The binder, an antibody Fv, covers a largely helical surface of a bacterial Smr domain-containing protein, along with an adjoining loop. The surface mixes hydrophobic side chains with acidic and basic ones. Every structure and outcome here comes from computation, so the effects on binding are plausible estimates and not measurements.

Target sequence: MRRNEHQSKRIKVQDEIRLRQLTVDEALFRLEQYLHDAFMAGLIQVIVIHGKGTGTLRRAIQKVLAEHPLVKSFRLGEYGEGGAGVTIVQLADK

Starting design: VH: QVQLQQPGAELVKPGASVKLSCKASGYDFTRAYMNWVKQRPGQGLEWIGNIFPAIGKTNYNEKFKRKATLTVDTSSSTAYMQLSSLTSDDSAVYYCVRRGYIFSPDDYWGQGTLVTVSA VL: DIVMTQAAPSVSVTPGESVSISCRSSKSVLLLDEYTMLYWFLQRPGQSPQLLIYRASNRASGVPDRFSGSGSGTAFTLRISRVEAEDVGVYYCLQTGVLPYTFGAGTKLELK

In silico complex, binder last:
Amino acid sequence: MRRNEHQSKRIKVQDEIRLRQLTVDEALFRLEQYLHDAFMAGLIQVIVIHGKGTGTLRRAIQKVLAEHPLVKSFRLGEYGEGGAGVTIVQLADK
Amino acid sequence: QVQLQQPGAELVKPGASVKLSCKASGYDFTRAYMNWVKQRPGQGLEWIGNIFPAIGKTNYNEKFKRKATLTVDTSSSTAYMQLSSLTSDDSAVYYCVRRGYIFSPDDYWGQGTLVTVSA
Amino acid sequence: DIVMTQAAPSVSVTPGESVSISCRSSKSVLLLDEYTMLYWFLQRPGQSPQLLIYRASNRASGVPDRFSGSGSGTAFTLRISRVEAEDVGVYYCLQTGVLPYTFGAGTKLELK
Repeated sequence: MRRNEHQSKRIKVQDEIRLRQLTVDEALFRLEQYLHDAFMAGLIQVIVIHGKGTGTLRRAIQKVLAEHPLVKSFRLGEYGEGGAGVTIVQLADK
Repeated sequence: QVQLQQPGAELVKPGASVKLSCKASGYDFTRAYMNWVKQRPGQGLEWIGNIFPAIGKTNYNEKFKRKATLTVDTSSSTAYMQLSSLTSDDSAVYYCVRRGYIFSPDDYWGQGTLVTVSA
Repeated sequence: DIVMTQAAPSVSVTPGESVSISCRSSKSVLLLDEYTMLYWFLQRPGQSPQLLIYRASNRASGVPDRFSGSGSGTAFTLRISRVEAEDVGVYYCLQTGVLPYTFGAGTKLELK
């Protein structure tokens, strides 16, 4: 049996989430929802876009990622990936 | 509406084991830790541990890690706690509790299962 | 383990009056160095515990505004104004900032 996945766009989980210019609380609430949705959708790697700013939002996001049960590892983006304005996240194995 | 269904009572003999169930409904079972709490009659509350259903990750209170085993069946949205080598000290009400993470005020408690350990 | 101390095992209050219930933690209960993970519950006779206050000062949905939480660091207070008969029960604090999660021993509220 063959599955055609190109049409799964009805309710899609993107492989990135934008959290720039949100309050820390709002960003963390959205991040929590997103990580679960991404994991259940079978995504292996996702990109969290938080911006550079003062670093307050970045640090809060990374502290959550460090303790989240669905996060295997994470790192800051390199140039070409969005740099210090993004965090690249590997999700837990299913 | 979120509901956590637990059997009302279990009568068991010393030395036996019992497996308590907690059937969840009204939310995505895999989104939140399921917690277990012990309360002896007329006594306070003790946290036993929790389990994250999506991957089966557990955290145990050290006091209970040799007493309790937490599992889930995601296909039936049911959490289980097995209590082993029962003694009279294990006679208590056991609650399952769905807790939200940082921002959710979603603390939902089952009605509890009264476990009575009696010869 | 963080010890949660509710110094008063019981309090008595005249209906319509106010009361405060204290809880102290032996260490900080901050999660992520930011969020004060201190909760207040009421357990009425014969019932499961009911959440009243989350993260020290936020009232849970459906909880009357005569309940309020305050405090920071290691000292926390639940205040109940205009106490009613339905407020009778045992009040517990809980910390979830550091594993294992730990409850206070409870404070029983009685009328009179």

Numbering is sequential along each chain. Each design is compared with the incumbent, the best design so far, and only a winner's mutations carry forward.

## Design 1: CDR-H1 and CDR-L1

Changing heavy-chain arginine 31 to glutamine and light-chain tyrosine 35 to proline reduces predicted binding. Glutamine still lies against target His36 but, being neutral, loses arginine's salt bridge to Asp37. Proline gives up tyrosine's faint contact with target Val24, Asp25 and Leu28.

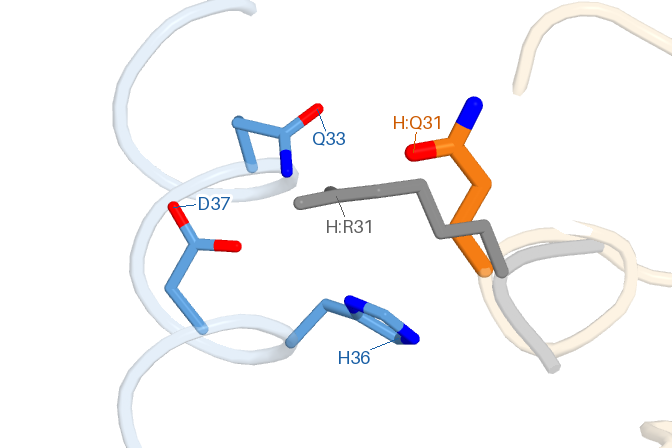
Heavy-chain arginine 31 to glutamine near target Gln33, His36 and Asp37, with the old side chain gray, the new one orange and target residues blue. Only one of the repeated predictions is pictured each time, with dashes for its possible hydrogen bonds; some don't hold up in repeat predictions, and the text doesn't count them.

## Design 2: CDR-H2 and CDR-L1

Heavy-chain isoleucine 55 to valine, with light-chain leucine 31 to phenylalanine, is a predicted gain and becomes the incumbent. Valine keeps isoleucine's contacts with target Phe39 and Pro69 and adds Leu70. Leucine only grazes target Glu67, whereas phenylalanine rests on Val64. Either new hydrophobic contact could be responsible.

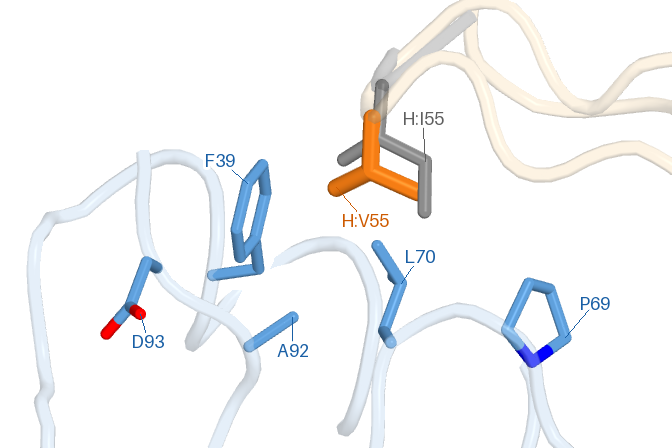
Heavy-chain isoleucine 55 to valine beside target Phe39, Pro69 and Leu70.

## Design 3: CDR-H2 and CDR-H3

With heavy-chain phenylalanine 52 to proline and tyrosine 101 to glutamate, the design ranks far worse. No reliable binding arrangement emerges. In the incumbent, Phe52 covers target Pro69 and Leu70, and Tyr101 lies against target Glu32. Both aromatic rings are gone, and the new glutamate may repel Glu32.

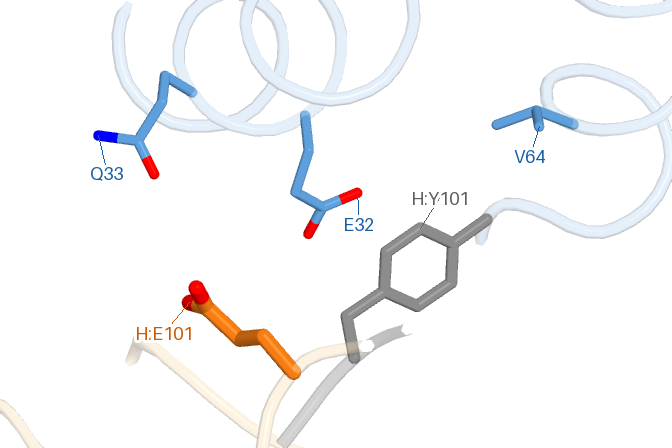
Heavy-chain tyrosine 101 to glutamate, overlaid on the incumbent's pose, near target Glu32, Gln33 and Val64.

## Design 4: CDR-H2 and CDR-H3

Heavy-chain valine 55 to methionine and tyrosine 101 to valine make a much poorer predicted binder. Its placement is too uncertain to read contacts from. Methionine may be too long for valine's spot on target Phe39, Pro69 and Leu70, and valine may cover too little of the helix around Glu32.

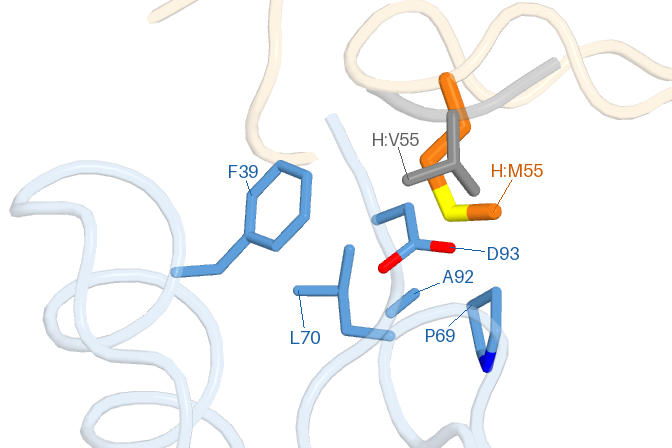
Heavy-chain valine 55 to methionine beside target Phe39, Pro69 and Leu70.

## Design 5: CDR-H2 and CDR-H3

Heavy-chain alanine 54 to leucine and phenylalanine 103 to leucine are predicted to stabilize the complex, and both carry forward. Alanine hardly reaches target Phe39 and Leu70, while Leu54 packs against both and Met40, plausibly burying more hydrophobic surface. Leu103 keeps phenylalanine's contacts with target Asp25 and Leu28. Heavy-chain Tyr101 now touches target Leu28 and hydrogen-bonds to Asp25, though heavy-chain Thr30 loses its backbone hydrogen bond to target His36.

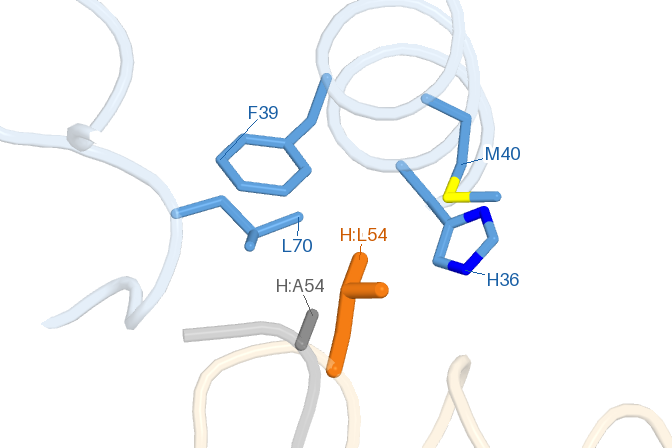
Heavy-chain alanine 54 to leucine among target His36, Phe39, Met40 and Leu70.

## Design 6: CDR-H1

Predicted binding drops sharply with heavy-chain threonine 30 to leucine and tyrosine 33 to methionine. The antibody finds no dependable position. Leucine lacks a hydroxyl to hydrogen-bond with target His36, and methionine removes the ring lying on target Pro69, so either could matter.

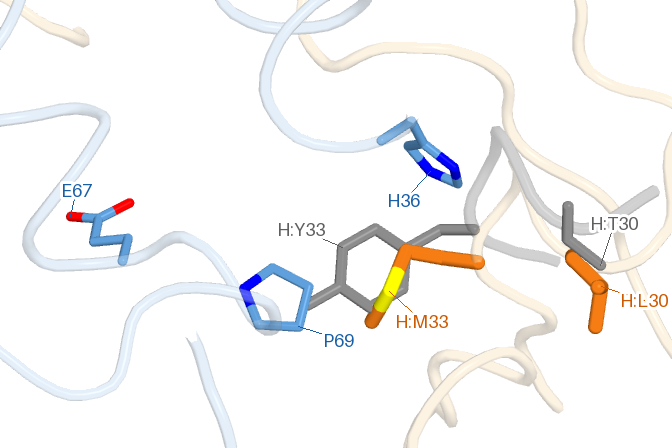
Heavy-chain threonine 30 to leucine and tyrosine 33 to methionine, with target His36, Glu67 and Pro69.

## Design 7: CDR-H2

Heavy-chain leucine 54 to methionine and valine 55 to leucine bring a large predicted loss. Both keep their contacts on the target's hydrophobic patch, and methionine adds His36. However, heavy-chain Lys57 leaves target Pro69, and heavy-chain Tyr101 loses its bond to target Asp25. The longer side chains may shift the antibody, but the contacts hardly explain so large a drop.

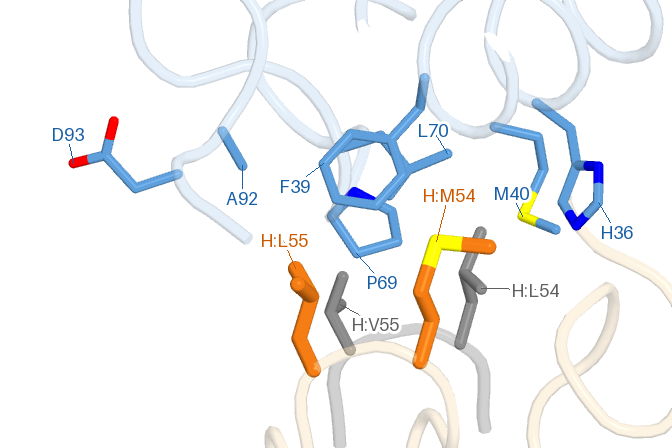
Heavy-chain leucine 54 to methionine and valine 55 to leucine, with target His36, Phe39, Met40, Pro69 and Leu70.

## Design 8: CDR-H1 and CDR-H3

The design carrying heavy-chain threonine 30 to isoleucine and tyrosine 101 to phenylalanine ranks worse. Isoleucine trades the hydrogen bond to target His36 for contact with Met40. Phenylalanine stays on target Leu28 and Glu32, exchanges Phe29 for Val64, and cannot hydrogen-bond to Asp25. Two hydroxyls disappear together, so their costs cannot be separated.

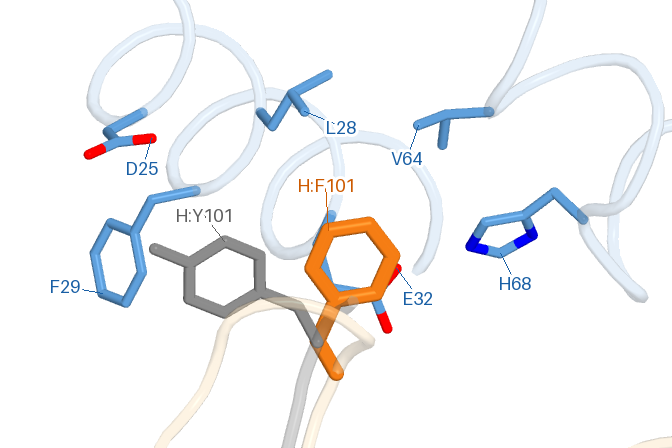
Heavy-chain tyrosine 101 to phenylalanine among target Asp25, Leu28, Phe29, Glu32 and Val64.

## Design 9: CDR-H2 and CDR-H3

Heavy-chain leucine 54 to serine and isoleucine 102 to glutamine are predicted to destabilize the complex. Small, polar serine leaves target Met40 and only brushes Phe39 and Leu70. Glutamine loses isoleucine's marginal contact with target Leu28 and Val64. The hydrogen bonds to target His36 and Asp25 pass to heavy-chain Asp28 and light-chain Tyr35 respectively, apparently without making up for the lost packing.

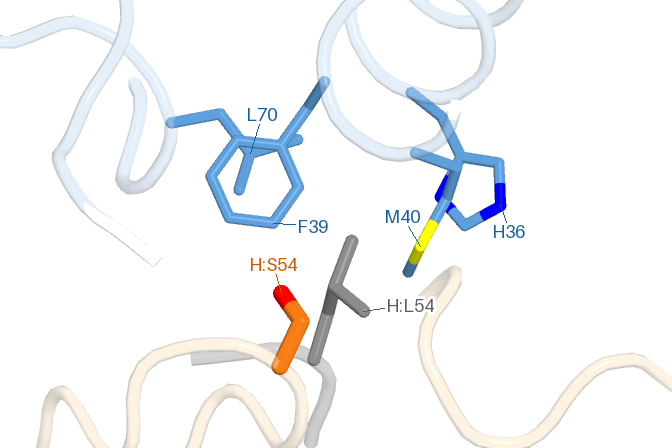
Heavy-chain leucine 54 to serine near target Phe39, Met40 and Leu70.

## Design 10: CDR-H2 and CDR-H3

Heavy-chain phenylalanine 52 to leucine, tyrosine 101 to lysine and isoleucine 102 to leucine together rank far worse. The model cannot place this antibody with confidence. Ile102 makes little contact to begin with, so the likelier causes are the missing rings, one over target Pro69 and Leu70, the other over Leu28, Phe29 and Glu32.

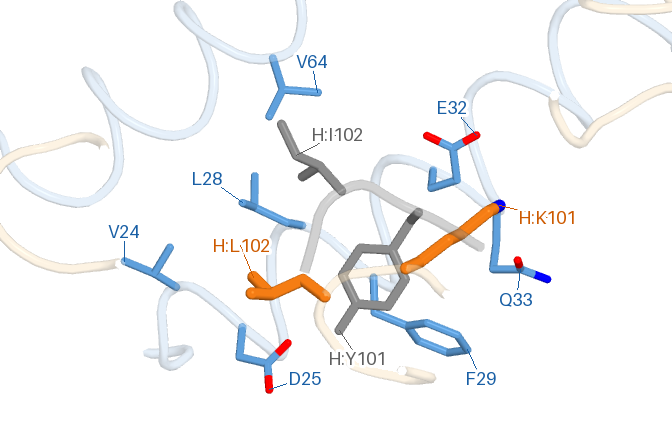
Heavy-chain tyrosine 101 to lysine and isoleucine 102 to leucine, overlaid on the incumbent's pose, near target Asp25, Leu28, Phe29 and Glu32.

## Design 11: CDR-H2 and CDR-L1

Pairing heavy-chain lysine 57 to valine with light-chain tyrosine 35 to asparagine greatly reduces predicted binding. The geometry of the complex becomes uncertain. In the incumbent, Lys57 rests on target Pro69 and Tyr35 on target Val24, and the shorter replacements may not reach.

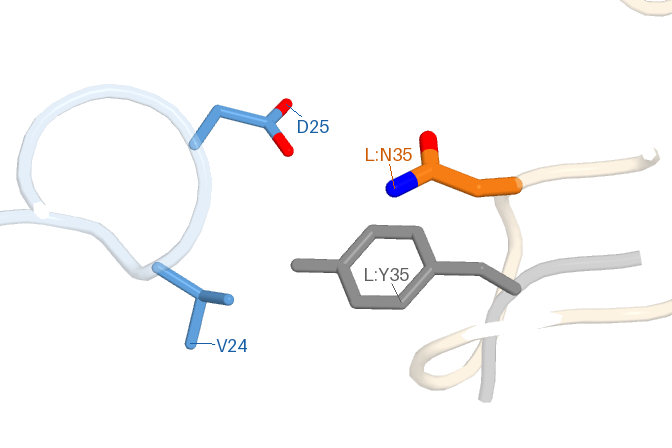
Light-chain tyrosine 35 to asparagine beside target Val24 and Asp25.

## Design 12: CDR-H2 and CDR-L1

Heavy-chain leucine 54 to glutamate, with light-chain phenylalanine 31 to histidine, gives a much poorer predicted binder. Glutamate loses target Leu70 and sets a charge against Phe39 and Met40, which is probably costly. Histidine hydrogen-bonds to target Glu67, whereas the incumbent's phenylalanine lies on Lys63. Heavy-chain Tyr101 also moves from target Asp25, Leu28 and Phe29 toward Val64 and Glu67.

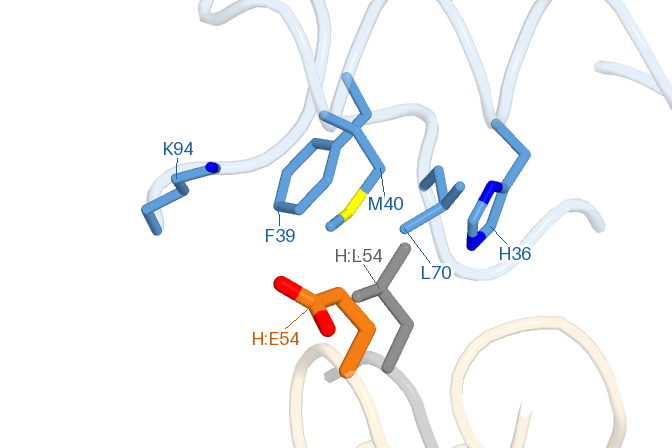
Heavy-chain leucine 54 to glutamate among target His36, Phe39, Met40 and Leu70.

## Design 13: CDR-H1 and CDR-H3

Heavy-chain arginine 31 to glycine and tyrosine 101 to phenylalanine amount to a predicted loss. Glycine forfeits the salt bridge to target Asp37 and most contact with His36. Phenylalanine keeps target Leu28 and Glu32 but loses Phe29 and the Asp25 hydrogen bond. New hydrogen bonds, from heavy-chain Asp28 to target His36 and light-chain Tyr35 to target Asp25, do not appear to compensate.

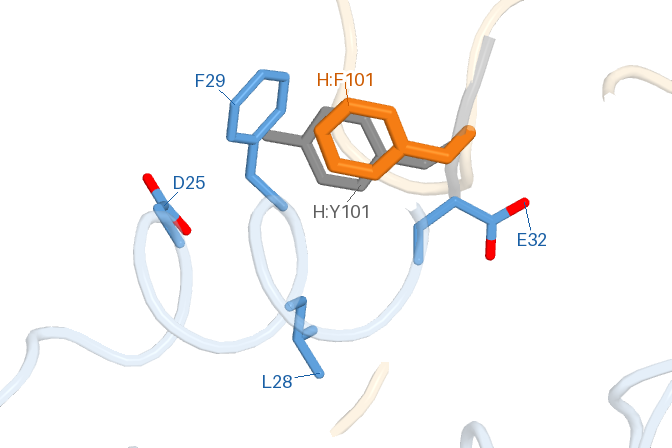
Heavy-chain tyrosine 101 to phenylalanine with target Asp25, Leu28, Phe29 and Glu32.

## Design 14: CDR-H2, CDR-H3 and CDR-L3

With heavy-chain glycine 56 to serine and tyrosine 101 to phenylalanine, plus light-chain leucine 99 to arginine, predicted binding improves, giving a new incumbent. Arginine forms a salt bridge to target Glu67 from a position that had no lasting contact, while position 56 stays off the target. Phe101 lies on target Leu28, Glu32 and Val64 without bonding to Asp25. The tyrosine hydroxyl thus seems dispensable, and the losses in designs 8 and 13 may owe more to heavy-chain positions 30 and 31.

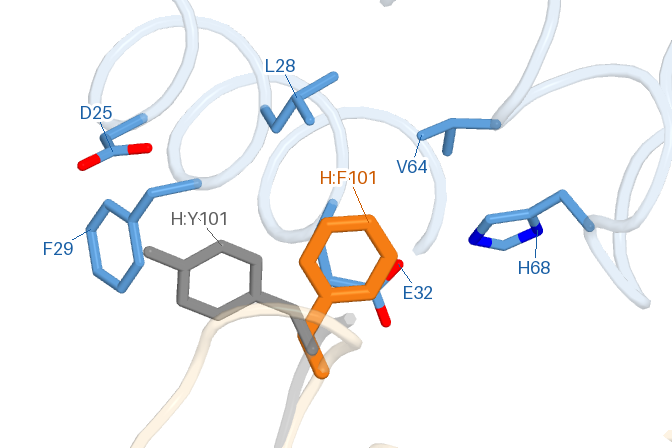
Heavy-chain tyrosine 101 to phenylalanine near target Asp25, Leu28, Glu32 and Val64.

## Design 15: CDR-H1 and CDR-L1

Heavy-chain threonine 30 to isoleucine and light-chain methionine 37 to glutamine are predicted to destabilize the complex severely. The incumbent's threonine hydrogen-bonds to target His36 through both side chain and backbone, while isoleucine makes no consistent contact. Neither residue at light-chain 37 holds onto the target, but light-chain Arg99 loses its salt bridge, suggesting a wider disturbance.

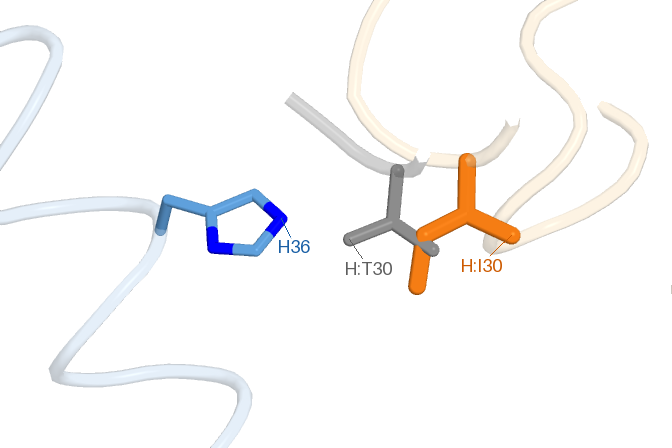
Heavy-chain threonine 30 to isoleucine beside target His36.

## Design 16: CDR-H1 and CDR-H3

A large predicted loss follows heavy-chain arginine 31 to lysine and leucine 103 to asparagine. Lysine still touches target His36 but loses arginine's bonds to Gln33 and Asp37, so positive charge alone seems insufficient. Asparagine replaces leucine's packing on target Asp25 with a hydrogen bond to its backbone and contact with Phe29. Light-chain Phe31 and Arg99 also release target Lys63 and Glu67.

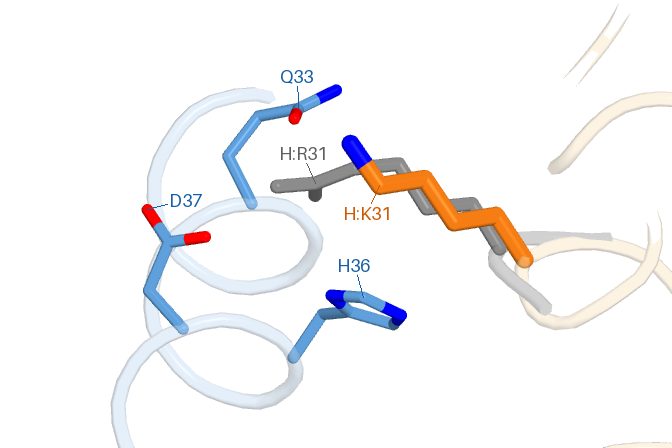
Heavy-chain arginine 31 to lysine with target Gln33, His36 and Asp37.

## Design 17: CDR-H1 and CDR-H3

Heavy-chain tyrosine 33 to phenylalanine and phenylalanine 101 to valine rank far worse. Phe33 retains the contact with target Pro69. Val101 keeps only target Glu32, losing Leu28 and Val64, and heavy-chain Leu103 leaves target Asp25. The smaller side chain at 101 is the likelier cause.

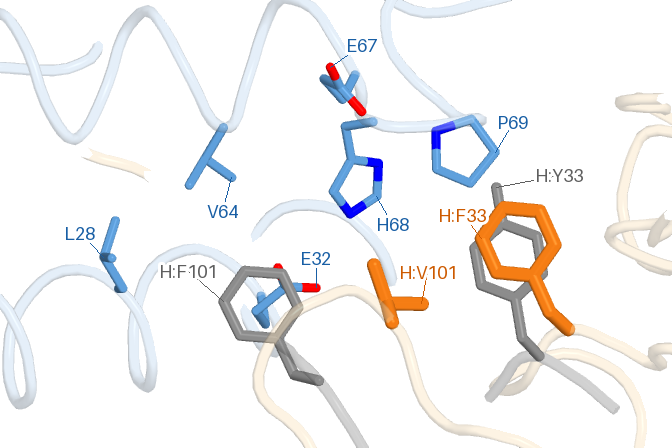
Heavy-chain phenylalanine 101 to valine and tyrosine 33 to phenylalanine, with target Leu28, Glu32, Val64 and Pro69.

## Design 18: CDR-H1 and CDR-L3

Heavy-chain alanine 32 to tyrosine and light-chain glycine 97 to valine yield a better predicted binder, which takes over as incumbent. Neither position has a stable target contact before or after, so direct contacts do not explain the gain. The added bulk may reshape the loops, since heavy-chain Phe101 moves from target Val64 onto Phe29 and Gln33.

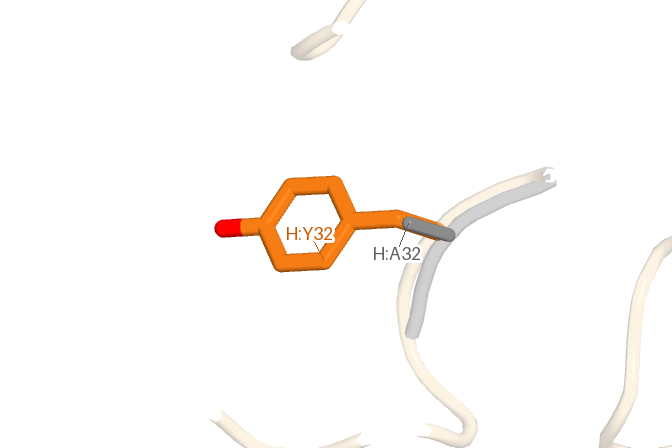
Heavy-chain alanine 32 to tyrosine, with no target residue near enough to draw.

## What the predictions favor

Design 18 is the best overall and ranks far better than the start, with a confidently predicted interface. It carries heavy-chain Tyr32, Leu54, Val55, Ser56, Phe101 and Leu103, and light-chain Phe31, Val97 and Arg99.

Final design: VH: QVQLQQPGAELVKPGASVKLSCKASGYDFTRYYMNWVKQRPGQGLEWIGNIFPLVSKTNYNEKFKRKATLTVDTSSSTAYMQLSSLTSDDSAVYYCVRRGFILSPDDYWGQGTLVTVSA VL: DIVMTQAAPSVSVTPGESVSISCRSSKSVLFLDEYTMLYWFLQRPGQSPQLLIYRASNRASGVPDRFSGSGSGTAFTLRISRVEAEDVGVYYCLQTVVRPYTFGAGTKLELK

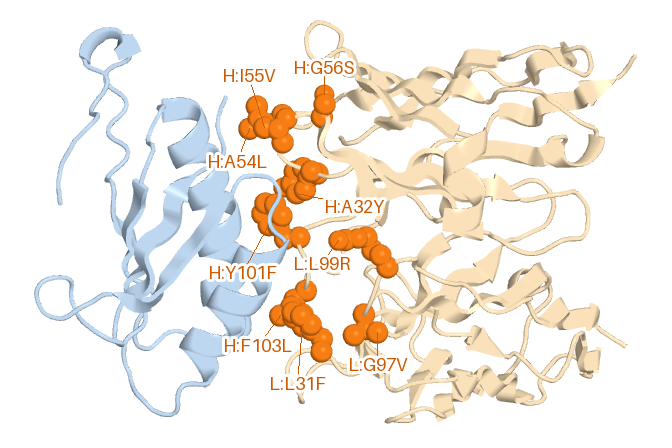
The whole final complex, target pale blue and binder pale orange, with side chains that differ from the start as orange spheres.

Because mutations arrive in groups, each preference is an inference. On the target's hydrophobic patch of Phe39, Met40, Pro69 and Leu70, the predictions favor closely fitted nonpolar side chains: heavy-chain Phe52, Leu54 and Val55, with Tyr33 and Lys57 also resting on Pro69. At target Gln33, His36 and Asp37, they favor the hydrogen bonds of heavy-chain Thr30 and Arg31 and the arginine's salt bridge. Every design replacing either residue ranks worse.

Along the helix from target Asp25 to Gln33, they favor an aromatic ring at heavy-chain 101 and a hydrophobic residue at 103. Light-chain Phe31 and Leu32 cover target Lys63, and light-chain Tyr35 covers target Val24. The salt bridge from light-chain Arg99 to target Glu67 may help, but is not among the final design's main contacts.

The changes to avoid, by these predictions, are polar or charged residues at heavy-chain 54, lengthening the 54–55 pair beyond leucine and valine, removing the rings at heavy-chain 52 or 101, and giving up the polar contacts around target His36.